# Mutations in a nanobody designed against an archaeal ASCH domain

The target is an ASCH domain-containing protein from Archaea, possibly a single domain of it.

Target sequence: MRFDVECVKQCLIEKGKVFTVRSYCLANANVYVDGVGICRRIRGFEVKQKSDLKKFVKLSGFGSVEEWWDKVSEFYGNKRKWLYLVKRL

Starting nanobody, numbered sequentially rather than by an antibody scheme: QVKLEESGGGSVQAGGSLRLSCAASGHTIKDPVMGWFRQVPGKEREGVARIFIVPDIAWYADSVRDRFTISQDNAKNTVYLQMNSLKLEDTAIYYCTLLVDYEYGPSGDEEVWGQGTQVTVSS

All structures and binding effects described here are computational predictions, not experimental measurements.

## S107N

In the binder's CDR3, S107 only grazes target N28 and A29. With asparagine in its place, the modelled interaction gets stronger, and the mutant becomes the parent sequence. N107 rests against target A29 and hydrogen bonds to the backbone of target N30. The binder backbone also gains hydrogen bonds, from G105 to target N30 and R40 and from P106 to target R40, although I57 loses contact with target F19. The longer polar side chain probably helps seat the loop.

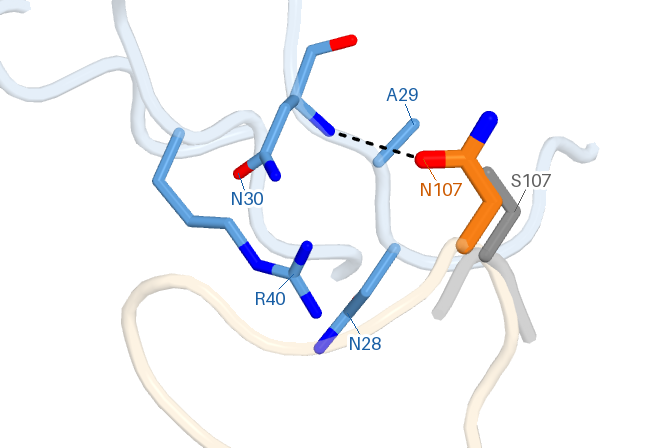
S107N near target N28, A29, N30 and R40, with the old side chain in gray, the new one in orange and target residues in blue. In every panel, a dashed line is a polar contact in that particular model; the text follows the consensus of the predictions, so the two can differ.

## V54T + A58L

Both CDR2 residues lie at the edge of the interface, V54 brushing target K17 and L85, and A58 brushing target K55 and F56. This mutant ranks far lower than the parent sequence. It cannot be placed reliably on the target, so no contacts explain the result. Either the added hydroxyl or the bulkier leucine could disturb the loop.

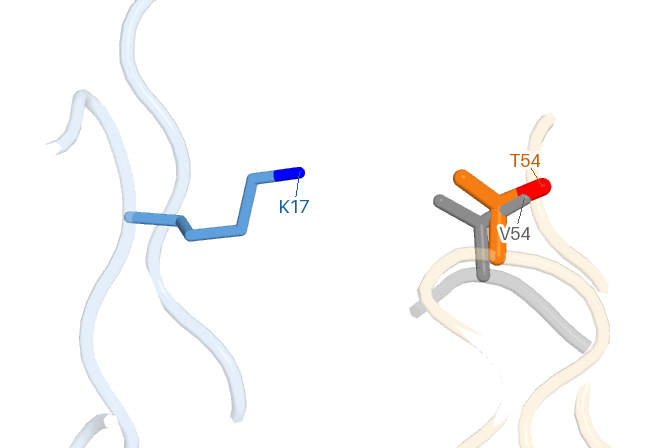
V54T near target K17, with the mutant superimposed on the earlier design's pose.

## V54L + Y104N

Binder V54, in light contact with target K17 and L85, becomes leucine, while Y104 in CDR3, which lies against target L89, becomes asparagine. Computed binding goes down. L54 only skims target L85, and N104 finds no lasting partner. Binder I57 regains target F19, but E103 leaves target L89, and hydrogen bonds are lost from R50 to the target G44 backbone and from G105 to target N30. These scattered losses may account for the decline, which cannot be assigned to either mutation alone.

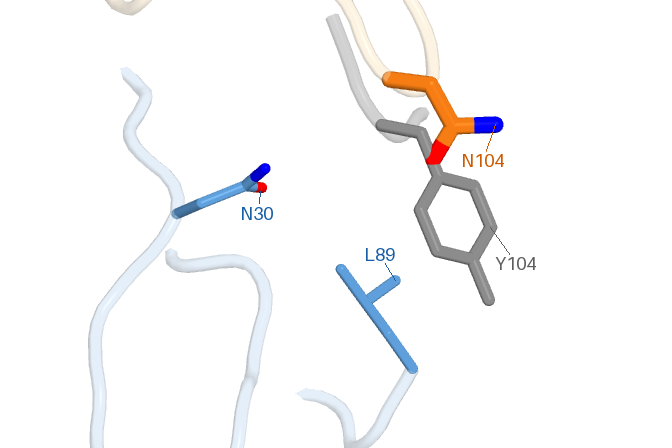
Y104N with target N30 and L89.

## G105V + D109E

In CDR3, the backbone of G105 hydrogen bonds to target N30 and R40. Binder D109 sits against target A27 and N28, hydrogen bonds to the latter's backbone and forms a salt bridge with target R43. The predicted effect of changing both is strongly negative. E109 keeps only the salt bridge, and V105 has no stable contact. Binder E103 and Y104 also leave target L89, and P106 loses its bond to target R40. A branched residue in place of glycine, a longer acid, or both may reshape the loop.

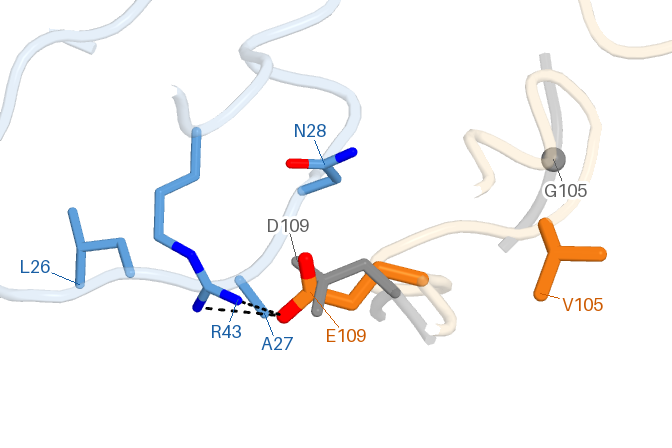
G105V + D109E with target L26, A27, N28 and R43.

## D101F

D101 in CDR3 touches and hydrogen bonds to target N28 while pairing its charge with target R40. With phenylalanine here, the mutant is far inferior by the score. Its bound arrangement is too uncertain to give contacts, but an aromatic ring can reproduce neither polar interaction and may be too large for the site.

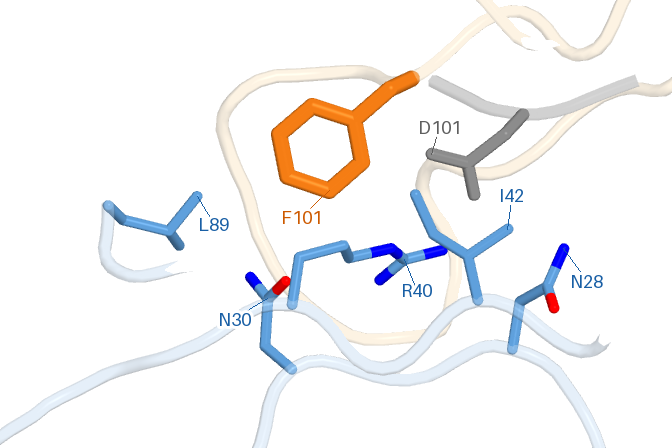
D101F with target N28, N30, R40, I42 and L89.

## P32S

P32 in CDR1 has no persistent contact with the target. The serine mutant ranks higher, so P32S joins S107N in the parent sequence. S32 makes no steady contact either. Elsewhere, binder I57 meets target F19 and D101 meets target I42, while hydrogen bonds disappear from R50 to target G44 and from G105 to target N30 and R40. These exchanges offer no clear explanation, though releasing proline's backbone constraint may let neighbouring loops settle differently.

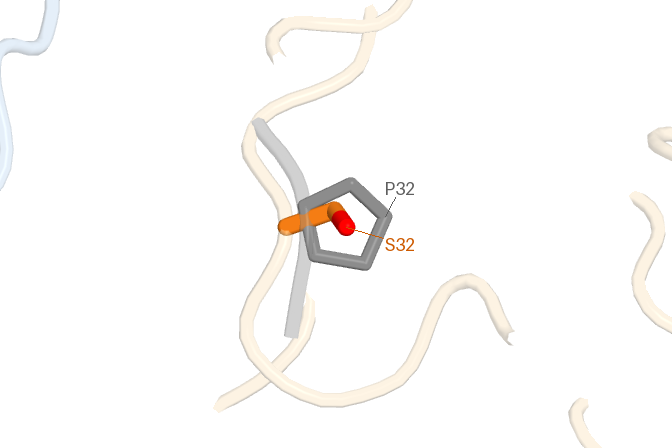
P32S, with no target residue near enough to be drawn.

## I57V

I57 in CDR2 nestles among target F19, K55 and F56, and valine shortens it by one carbon. The modelled interaction gets much weaker. V57 still reaches the aromatic rings but no longer touches target K55. Binder R50 also loses target F45, and D101 loses its salt bridge to target R40 and its contact with target I42. A small gap in the CDR2 packing may thus shift the wider interface.

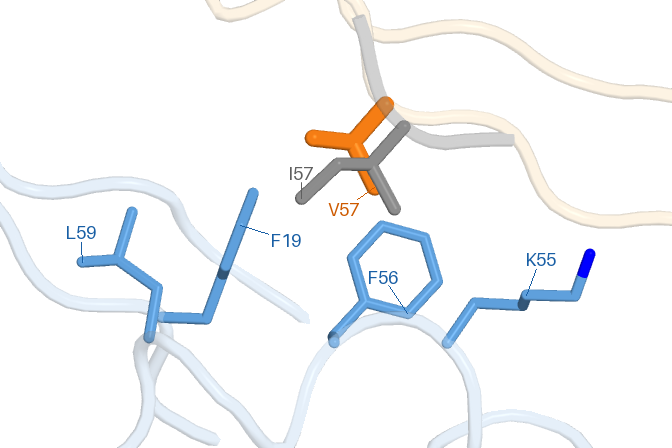
I57V with target F19, K55, F56 and L59.

## D31I + Y104D

D31 in CDR1 forms a salt bridge with target K87, and Y104 in CDR3 leans on target L89. When they become isoleucine and aspartate, computed binding goes up, and both mutations enter the parent sequence. Neither new residue holds a steady contact. Framework D62 gains a hydrogen bond to target S51, while D101 loses target I42 and binder K30 approaches the like-charged target K87. The contacts do not readily explain the gain, but the old interactions are evidently dispensable in this combination.

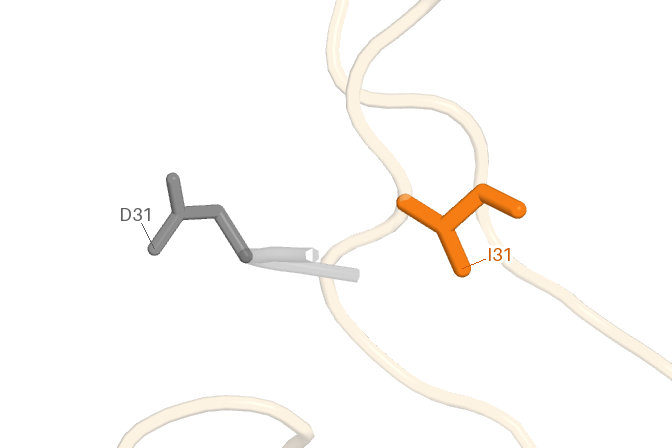
D31I, with the old binder superimposed on the new pose and no target residue near enough to be drawn.

## I57F

Binder I57, which now touches target K55 and F56, is enlarged to phenylalanine. The mutant ranks far lower. F57 actually reaches more of the target, spanning F19, K55, F56, K58 and L59, while binder P55 trades target L59 for L85. The ring may wedge CDR2 out of its preferred position, so that broader contact comes with a poorer fit.

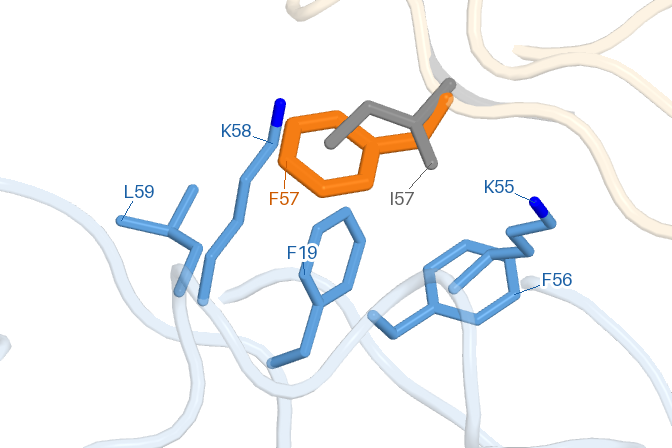
I57F with target F19, K55, F56, K58 and L59.

## P55Q + L99F

P55 in CDR2 fits against target F19 and L59, and L99 in CDR3 lies along target R43. Together, the mutations have a negative predicted effect. Q55 only grazes target K17, F19, L59 and L85, whereas F99 contacts target N28 and R43. CDR3 gains salt bridges from D101 to target K87 and from D109 to target R40, but D101 loses its hydrogen bond to target N28, and binder R50 and D62 also lose contacts. A polar glutamine plausibly suits the hydrophobic patch poorly, although F99 may contribute.

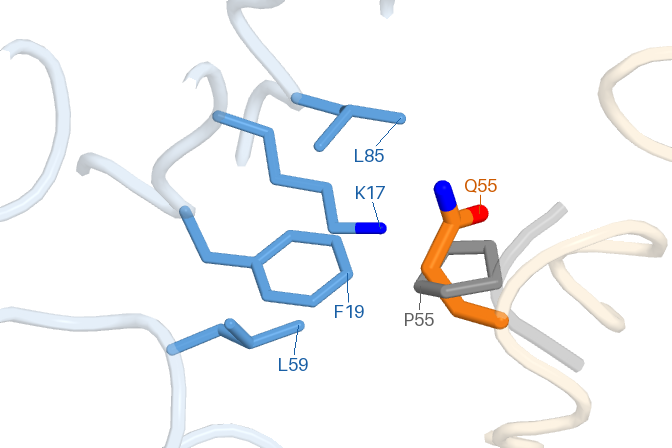
P55Q with target K17, F19, L59 and L85.

## Y102R + D109E

The backbone of Y102 in CDR3 hydrogen bonds to target R40, while binder D109 engages target A27, N28 and R43. Computed binding goes down sharply in the double mutant. R102 makes only marginal contact with target R40, whose positive charge may repel it. E109 keeps its interactions with target N28 and R43 but loses A27, and binder L99 separates from target R43. Either mutation could contribute to the drop.

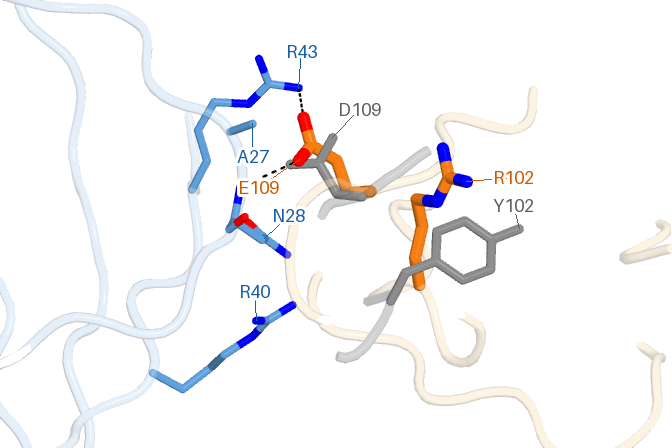
Y102R + D109E with target A27, N28, R40 and R43.

## W59A + D109V

W59 in CDR2 covers target F45, D52 and F56 and hydrogen bonds to that aspartate, while binder D109 links target A27, N28 and R43. By the score, the mutant is greatly inferior. A59 retains the phenylalanines but loses target D52, and V109 touches target A27 and N28 without a hydrogen bond or salt bridge. Binder P55 and L99 lose contacts too, although R65 gains a hydrogen bond to target S51. Removing both a broad ring and a charged anchor probably costs more than that bond repays.

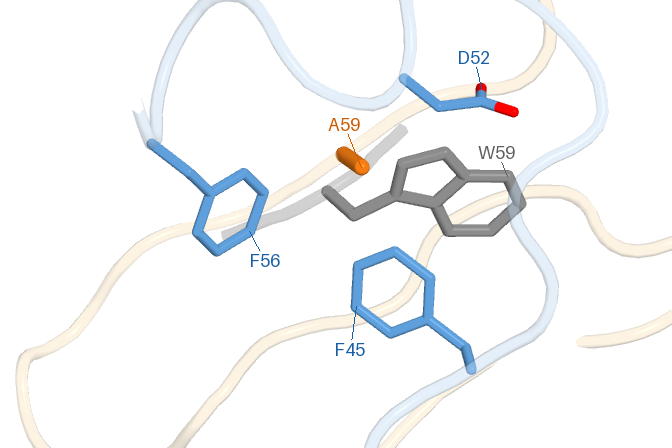
W59A with target F45, D52 and F56.

## S32I + D109E

Binder S32, now just within reach of target N28 and I42, becomes isoleucine, and D109 is lengthened at its site beside target A27, N28 and R43. The result is a much weaker modelled interaction. I32 settles against target I42, while E109 keeps its polar bonds but gives up target A27. Contacts also vanish between binder F52 and target L83, L99 and target R43, and Y102 and target R40. Added bulk at either position may displace these neighbours.

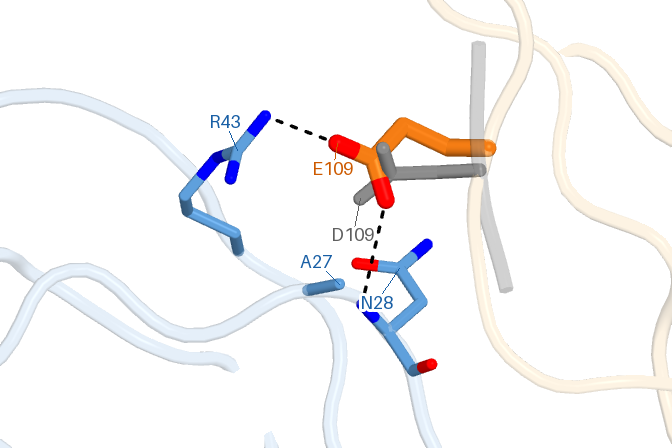
D109E with target A27, N28 and R43.

## D109E

Here the only change is to binder D109, which contacts target A27, hydrogen bonds to the target N28 backbone and pairs with target R43. The single mutant ranks lower. The hydrogen bond and salt bridge survive, but target A27 is lost and binder L99 again leaves target R43. Since the charge is unchanged, side-chain length appears to matter. The double mutants containing D109E fall further, suggesting that their other mutations add a cost.

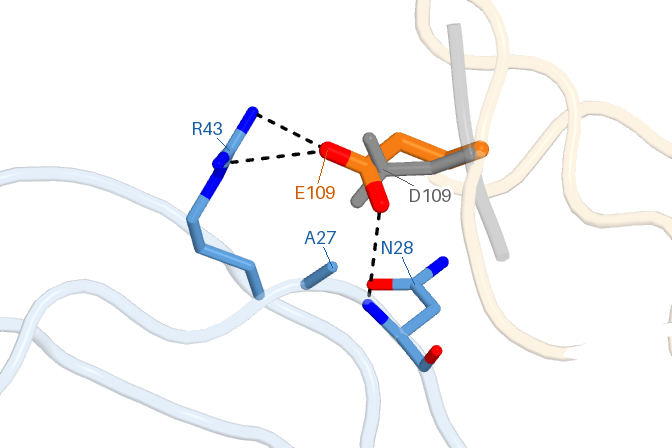
D109E beside target A27, N28 and R43.

## I57W + D101T

Binder I57 abuts target K55 and F56, and D101 bonds to target N28 and R40. Substituting tryptophan and threonine has a large negative predicted effect. No dependable model of the complex emerges, so new contacts are unknown. Crowding at position 57 and loss of charge at position 101 would both agree with the earlier single mutants, but their shares cannot be separated.

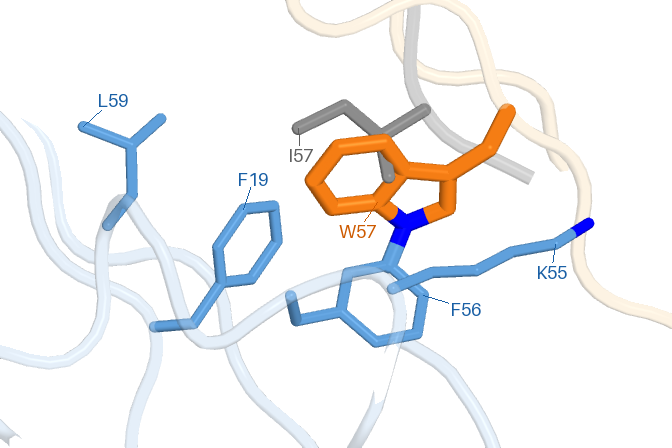
I57W with target F19, K55, F56 and L59.

## L99D

Binder L99, which rests along target R43, is replaced with aspartate. Computed binding goes down steeply. Despite its opposite charge, D99 hardly reaches the arginine and forms no salt bridge, and binder R50 loses target F45. Leucine probably supplies a nonpolar surface for the arginine side chain, whereas a carboxylate here may shed water without finding a partner.

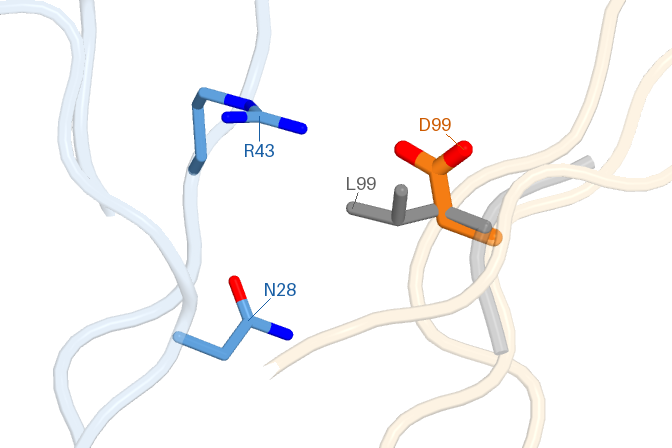
L99D with target N28 and R43.

## W59H

Binder W59 lies across target F45, D52 and F56 and donates a hydrogen bond to the aspartate. With histidine, the modelled interaction becomes far weaker. H59 keeps the same partners and the hydrogen bond, so the pattern of contacts does not explain the loss. The smaller, more polar ring probably buries less of the target's aromatic surface.

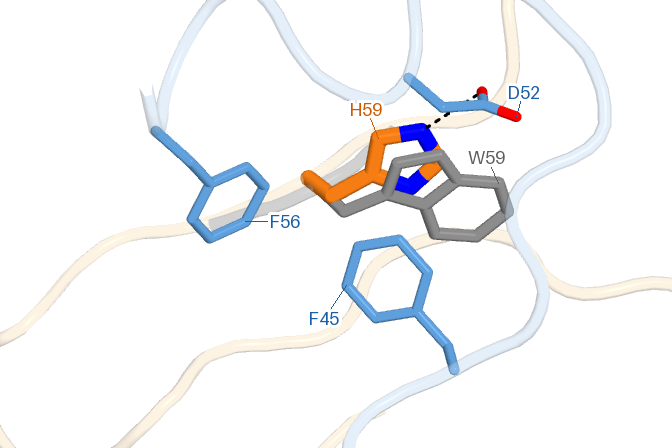
W59H with target F45, D52 and F56.

## F52W

F52 in CDR2 occupies a hydrophobic site lined by target F19, G44, F45, F56, L83 and L85. The tryptophan mutant is inferior by the score. W52 keeps all these neighbours and adds target I42, but binder L99 moves from target R43 to G44, and Y102 loses its backbone bond to target R40. The larger ring seems to fit at the expense of CDR3.

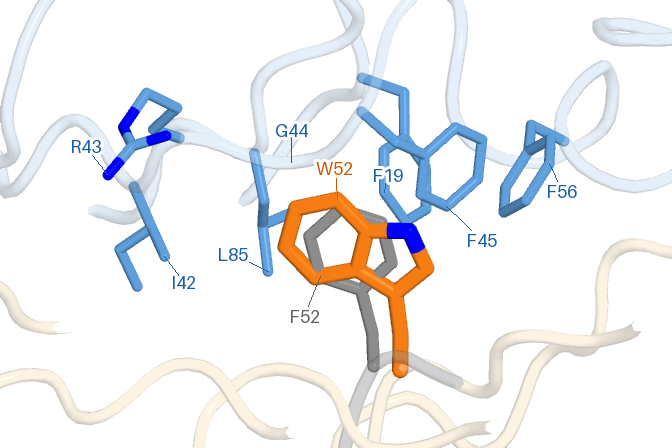
F52W with target F19, I42, R43, G44, F45, F56 and L85.

## D31I + P32S + Y104D + S107N

The best design overall carries these four mutations. It ranks far higher than the starting nanobody, and its interface is predicted with confidence.

Final sequence: QVKLEESGGGSVQAGGSLRLSCAASGHTIKISVMGWFRQVPGKEREGVARIFIVPDIAWYADSVRDRFTISQDNAKNTVYLQMNSLKLEDTAIYYCTLLVDYEDGPNGDEEVWGQGTQVTVSS

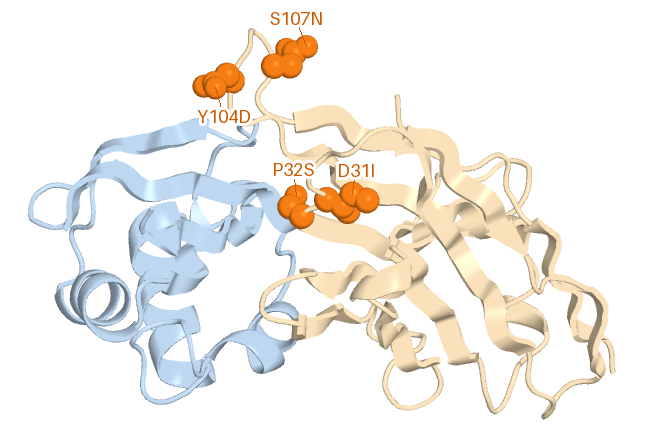
The whole final complex, with the target in pale blue, the binder in pale orange and side chains that differ from the start as orange spheres.

Against this target, the predictions favor closely sized nonpolar side chains in CDR2. Binder F52 fills the hydrophobic site, P55 meets target F19 and L59, I57 fits against target K55 and F56, and W59 covers target F45 and F56 while bonding to target D52. Binder R50 adds contact with target F45, and framework D62 hydrogen bonds to target Q49 and S51.

In CDR3, they favor short acids facing the target's arginines, with D101 paired to target R40, D109 paired to target R43, and both hydrogen bonded to target N28. Nonpolar L99 flanks target R43, and the backbones of binder Y102 and G108 hold target R40. The predicted gains arise around this core, from asparagine at 107, serine at 32 and the pair D31I + Y104D, although none of these residues is a main contact in the final complex.

The predictions argue against shrinking or enlarging binder I57, reducing the ring of W59, enlarging F52, placing an acid at 99, removing the charge of D101 or lengthening D109. They favor preserving the fit of both loops over simply adding contacts.